# Substitutions in a nanobody against a DUF971 protein

The starting design was a 118-residue nanobody (VHH), modelled against a DUF971 domain-containing protein from an Ignavibacteria bacterium. All structures and outcomes here were computed, so they are plausible predictions that no experiment has checked.

Target sequence: MAPIQIKIKEKKYLYIKWQDSTESSVRLTSLRRICPCAMCSEERLKQGKDYIPIYNDDQVAVLNVKMVGYYGINVHWKDGHKLGIYEYDLLRRIAEQQR

Starting nanobody: QVQLVESGGGLVQAGGSLRLSCAASGSIFSEAYMGWYRQAPGKQRDFLAVITRKGAAQYADSVKGRFTISRDNAKNTAYLQMNSLKVEDTAVYYCAALLLYYGAITYWGQGTQVTVSS

Numbering is sequential along each chain, not by an antibody scheme.

The nanobody's Tyr33 (CDR1) and Thr52, Arg53 and Lys54 (CDR2) gathered around Glu87 on a target strand. CDR3 lay across the target's Pro36 and helical residues Ile34, Arg44, Leu90 and Arg93. Framework residues Tyr37, Phe47 and Trp108 covered the target's Ala38, Leu83 and Leu45. Each variant was compared with the template, the best design up to that point.

## 1. Tyr102Asp

Tyr102Asp in CDR3 left computed binding about level. The tyrosine had made no steady contact, whereas aspartate hydrogen-bonded to the target's Gln97. Elsewhere, the binder's Glu31 gained a salt bridge to target Arg93, but its Tyr33 and Leu100 came off target Pro36. Gains and losses may have cancelled, and the starting design remained the template.

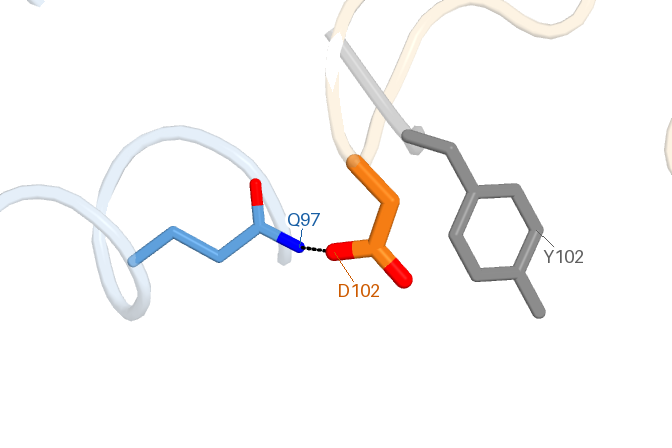
Tyr102Asp near Gln97, with the old side chain in gray, the new one in orange and target residues in blue. Throughout, dashed lines are the polar contacts of just the one model drawn; the discussion ignores those that don't recur across predictions.

## 2. Tyr33His

Tyr33His in CDR1 was expected to hurt. Tyrosine had packed against the target's Pro36 and Glu87 and hydrogen-bonded to the backbone of Ile85 and Glu87. The variant could not be placed reliably, perhaps because histidine is too short to do both jobs. It was dropped.

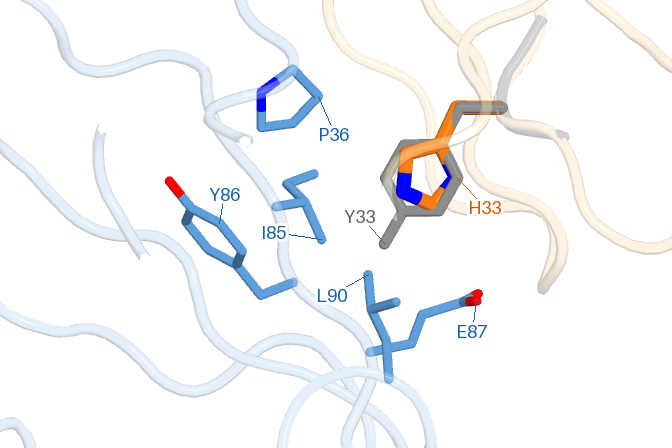
Tyr33His laid onto the template's pose, with target Pro36, Ile85 and Glu87.

## 3. Lys54Pro

Computed binding went down with Lys54Pro in CDR2. Lysine had rested on the target's Tyr71 while its backbone hydrogen-bonded to Glu87. Proline has no backbone NH and constrains a loop, which may explain why no dependable pose emerged. Lys54 stayed.

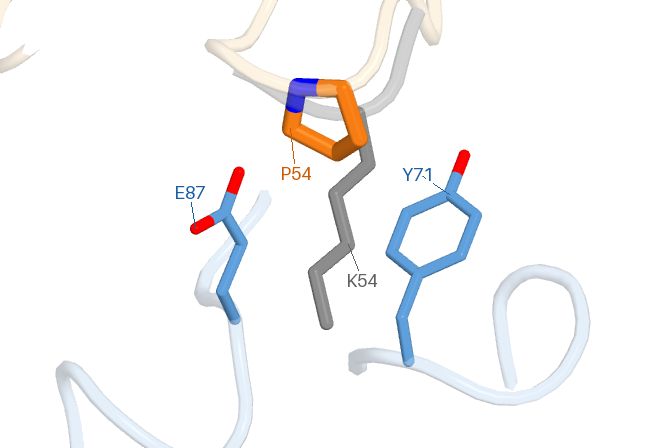
Lys54Pro beside the target's Tyr71 and Glu87.

## 4. Lys54Tyr

Lys54Tyr, at the same position, was also expected to hurt and was discarded. Its placement on the target was uncertain. Tyrosine keeps the backbone NH, so that group alone seemed insufficient. Both replacements lacked lysine's flexibility and positive charge, either of which might suit a site near the target's acidic Glu87.

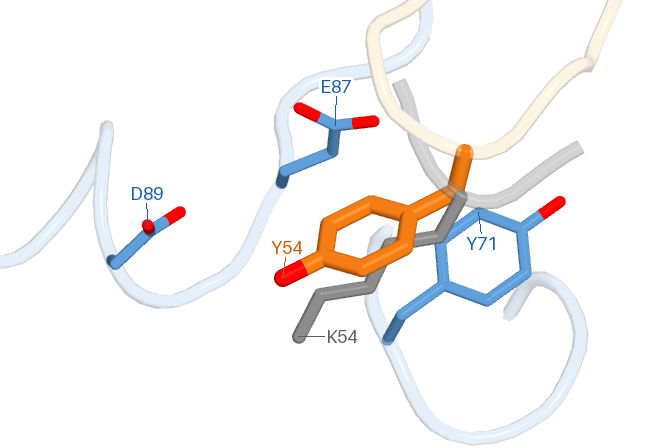
Lys54Tyr with the target's Tyr71, Glu87 and Asp89.

## 5. Tyr33Phe and Leu98Asp

Combining Tyr33Phe in CDR1 with Leu98Asp in CDR3 lowered computed binding. Both original residues had packed on the target's Pro36. Phenylalanine lacks tyrosine's hydrogen-bonding hydroxyl, and aspartate brings charge to a nonpolar contact. Either could have caused the poorly defined pose, and neither was kept.

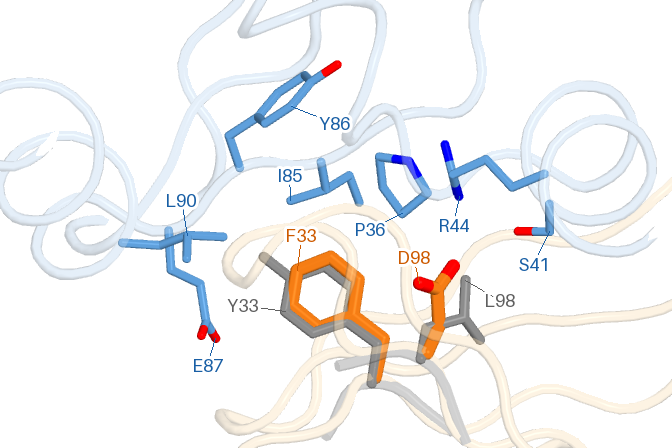
Tyr33Phe and Leu98Asp laid onto the template's pose, near target Pro36, Ile85 and Glu87.

## 6. Leu98Trp

Leu98Trp in CDR3 was expected to hurt. Leucine's contact with the target's Pro36 gave way to an unreliable pose. Tryptophan is hydrophobic too, but may have been too bulky for the space. The template kept leucine.

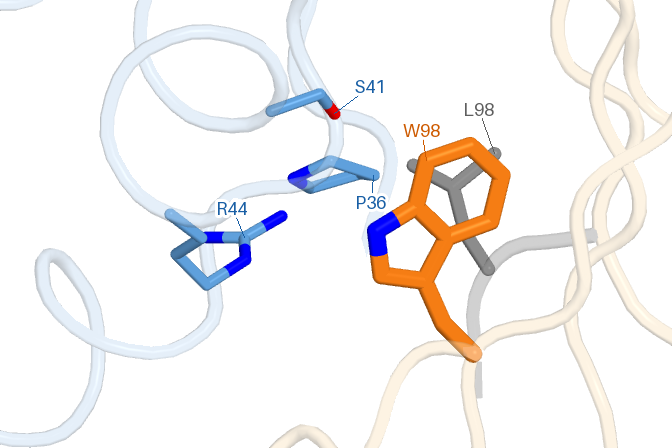
Leu98Trp with the target's Pro36, Ser41 and Arg44.

## 7. Arg53Leu and Ala56Arg

With Arg53Leu and Ala56Arg together in CDR2, computed binding fell. Arg53 had formed salt bridges with the target's Glu87 and Asp89, and Ala56 had sat against its Tyr71. The modelled complex became uncertain, possibly through loss of the charge pairing, crowding at Tyr71, or both. The pair was set aside.

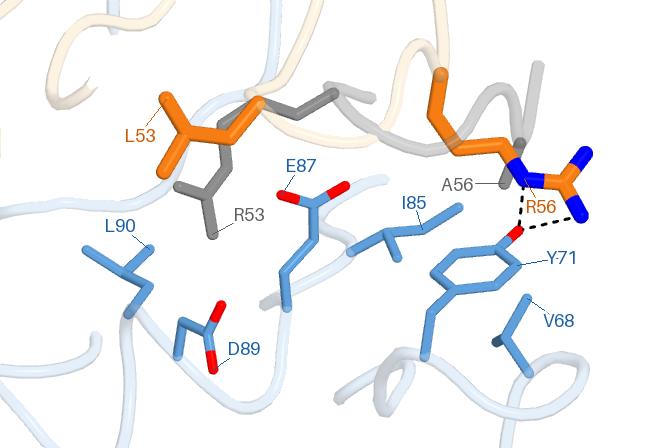
Arg53Leu and Ala56Arg near the target's Tyr71, Glu87 and Asp89.

## 8. Tyr101Asn

Tyr101Asn in CDR3 was expected to hurt. The ring had lain on Leu90 and Arg93 of a target helix, a surface that small, polar asparagine probably could not cover. No trustworthy pose was found, and the starting design stayed in place.

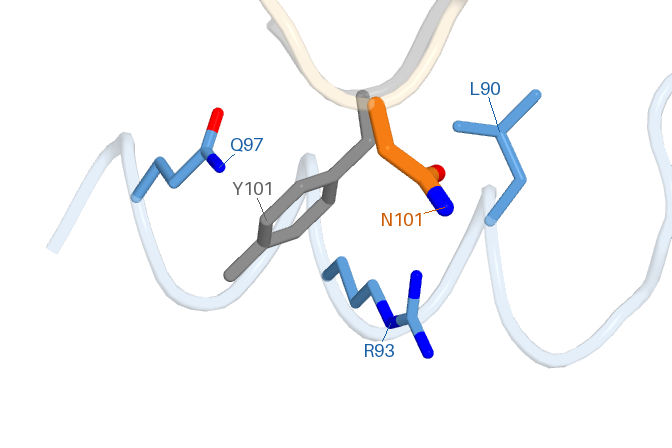
Tyr101Asn with the target's Leu90, Arg93 and Gln97.

## 9. Thr52Val

Computed binding went up sharply with Thr52Val in CDR2. Threonine had packed on the target's Ile85 and Glu87 and hydrogen-bonded to Glu87. Valine, similar in shape, kept the packing without the bond, suggesting that a methyl suited the spot beside Ile85 better than a hydroxyl. The binder's Glu31 also paired with target Arg93, though that had brought no net gain in variant 1. This became the template.

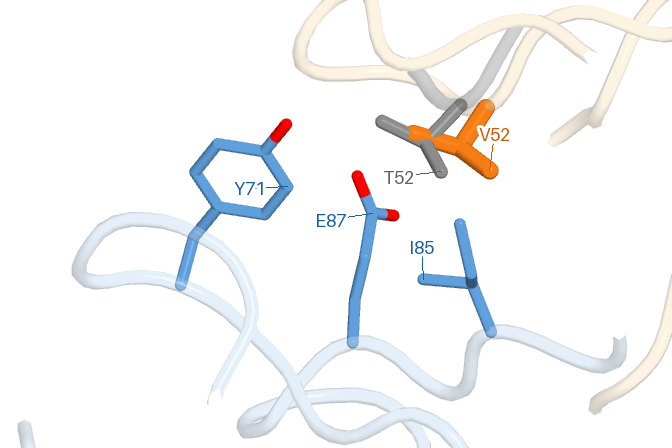
Thr52Val among the target's Tyr71, Ile85 and Glu87.

## 10. Arg53Lys and Tyr101Phe

Arg53Lys in CDR2 with Tyr101Phe in CDR3 was expected to help. Lysine kept the salt bridge to target Asp89 and the backbone bond to Glu87. It lost arginine's salt bridge to Glu87 and packing on Leu90, but also its unfavorable closeness to the target's positive Arg93.

In the template, Tyr101 had touched the target's Arg93 and Gln97; phenylalanine also reached the nonpolar Leu90 and Ile94, while losing a backbone bond to Gln97. This variant alone could not apportion the gain. Both substitutions were carried forward.

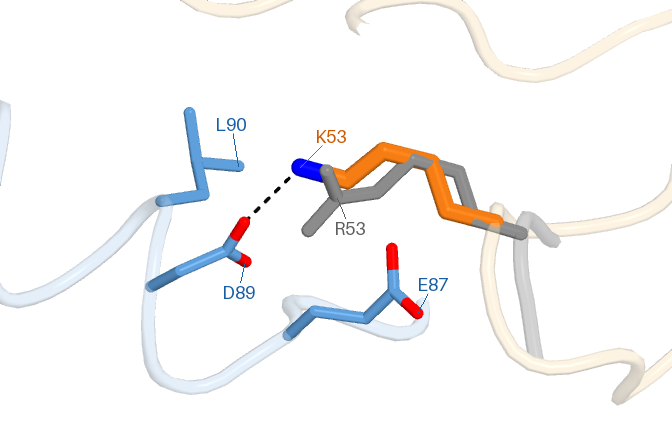
Arg53Lys with the target's Glu87, Asp89 and Leu90.

## 11. Glu31Asn

Glu31Asn in CDR1 sent computed binding far down. Glutamate's salt bridge to target Arg93 vanished, and the shorter, neutral asparagine found no lasting contact. The binder's Phe101 also slipped off target Ile94, so the charge pair may have helped hold the nanobody against this helix. Glu31 was retained.

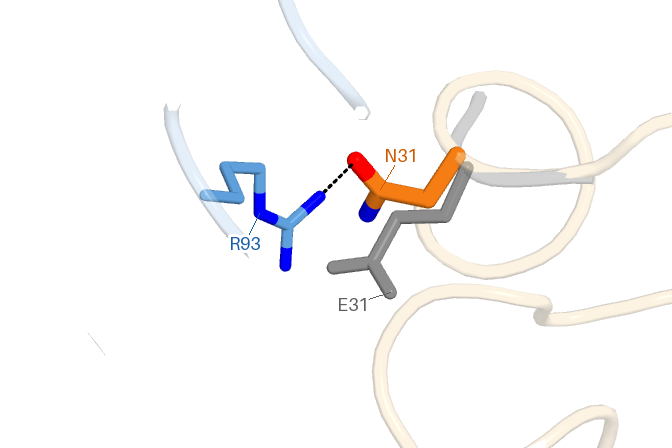
Glu31Asn and the target's Arg93.

## 12. Tyr33Asn and Tyr102Ile

Tyr33Asn in CDR1 plus Tyr102Ile in CDR3 was expected to hurt badly. Asparagine only grazed the target's Ile85 and Glu87, losing tyrosine's packing and hydrogen bonds. Tyr102 had just brushed target Arg93, and isoleucine made no consistent contact. Position 33 was the likelier cause, although this variant did not isolate it. The template was unchanged.

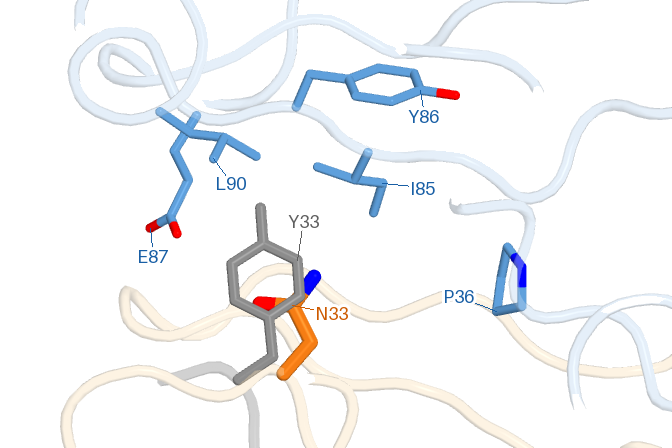
Tyr33Asn with the target's Pro36, Ile85 and Glu87.

## 13. Phe101Tyr

Returning to tyrosine in CDR3, Phe101Tyr, cut computed binding steeply. Tyrosine made hydrogen bonds to the target's Asp89 and Gln97 but no longer packed on Ile94 or Gln97. Its hydroxyl may have drawn the ring out of a better nonpolar seat. Because Lys53 was still present, the result pointed to phenylalanine as the source of the gain in variant 10. Phe101 stayed.

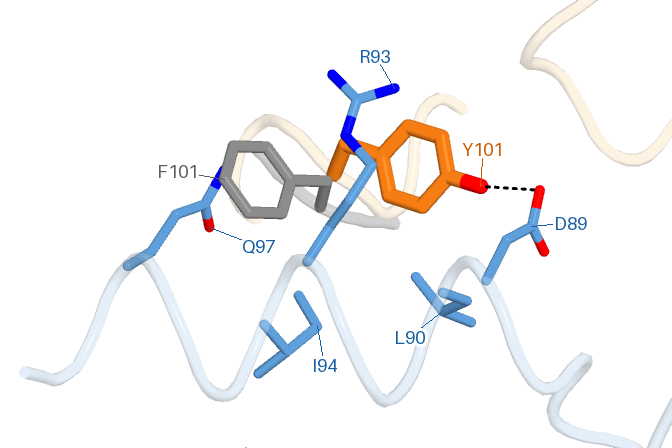
Phe101Tyr with the target's Asp89, Leu90, Arg93, Ile94 and Gln97.

## 14. Glu31Lys and Phe101Met

A large drop in computed binding followed Glu31Lys in CDR1 with Phe101Met in CDR3. Lysine, alike in charge to the target's Arg93, lost the salt bridge and found no other partner. Methionine touched only Arg93, leaving the target's Leu90, Ile94 and Gln97. Both losses probably contributed, and neither substitution was adopted.

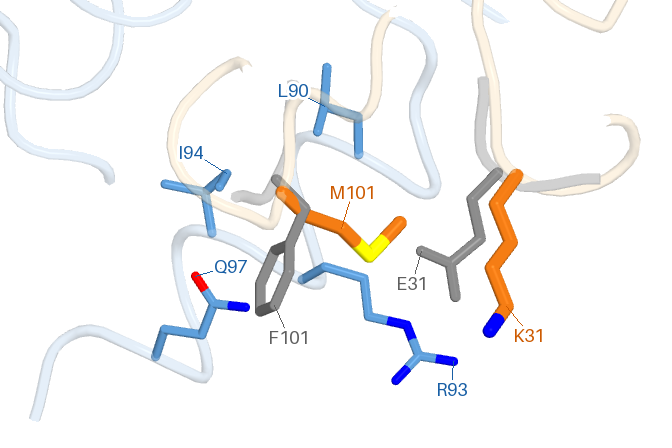
Phe101Met and Glu31Lys near the target's Leu90, Arg93, Ile94 and Gln97.

## 15. Tyr59Ile and Leu100Met

Tyr59Ile in CDR2 together with Leu100Met in CDR3 was expected to help. Position 59 had no steady contact before or after. Methionine kept leucine's packing on target Ile34 and Leu90 but left Pro36. Elsewhere, the binder's Tyr33 gained a hydrogen bond to target Glu87, and its Tyr37 bonded to Ser41 and the Pro36 backbone. Those bonds had also appeared in poorer variants, so the contacts did not clearly explain the gain. Both substitutions entered the template.

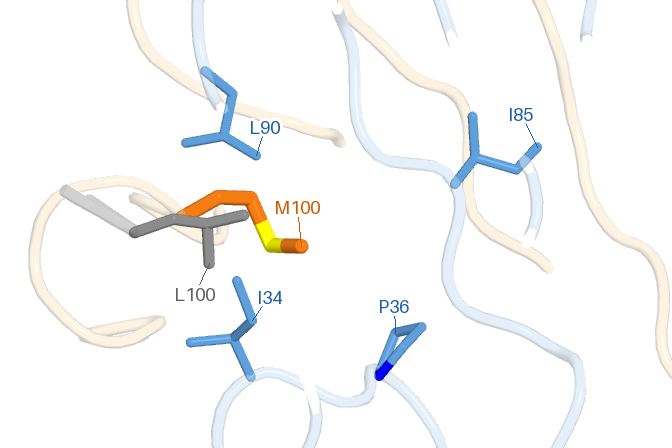
Leu100Met with the target's Ile34, Pro36, Ile85 and Leu90.

## 16. Leu98Asp

On its own, Leu98Asp in CDR3 drove computed binding down heavily. Leucine had packed on the target's Pro36, and with aspartate the nanobody had no reliable placement. Taken with the tryptophan result, this suggested a need for a nonpolar side chain of moderate size. The substitution was not kept.

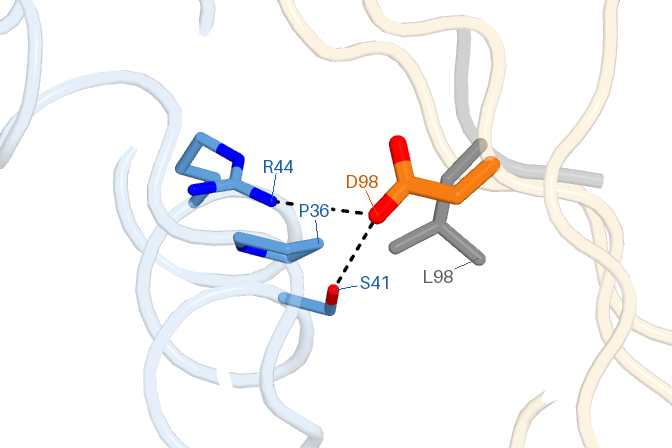
Leu98Asp with the target's Pro36, Ser41 and Arg44.

## The resulting design

Variant 15 was the best overall, carrying Thr52Val, Arg53Lys, Tyr59Ile, Leu100Met and Tyr101Phe. Its computed binding was far above that of the start, and its interface was predicted with confidence.

Final nanobody: QVQLVESGGGLVQAGGSLRLSCAASGSIFSEAYMGWYRQAPGKQRDFLAVIVKKGAAQIADSVKGRFTISRDNAKNTAYLQMNSLKVEDTAVYYCAALLMFYGAITYWGQGTQVTVSS

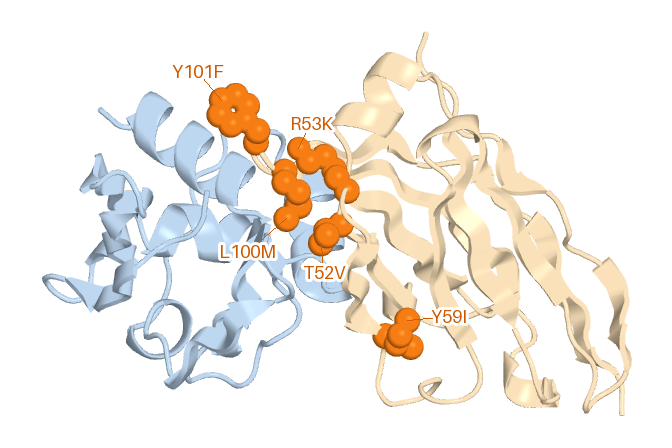
The final complex, with the target pale blue, the binder pale orange and side chains that differ from the start as orange spheres.

## What this target wants from a binder

Along the target's Ile85 and Glu87 strand, the predictions favored tyrosine at binder position 33 for packing and hydrogen bonds, and a compact nonpolar valine at 52. Lysines at 53 and 54 met the target's Asp89, Glu87 and Tyr71, though lysine at 53 was not shown to beat arginine.

On the target helix from Leu90 to Gln97, they favored phenylalanine at binder position 101 and glutamate at 31 to pair with Arg93. The target's Pro36 suited leucine at 98, while its Ile34 and Leu90 accepted leucine or methionine at 100.

The predictions argued against shortening the binder's Tyr33, removing the charge of Glu31, placing proline or tyrosine at 54, putting bulk or charge at 98, and using a polar residue at 101. An added hydrogen bond was a poor guide by itself: at both 52 and 101, the side chain without a hydroxyl gave better computed binding.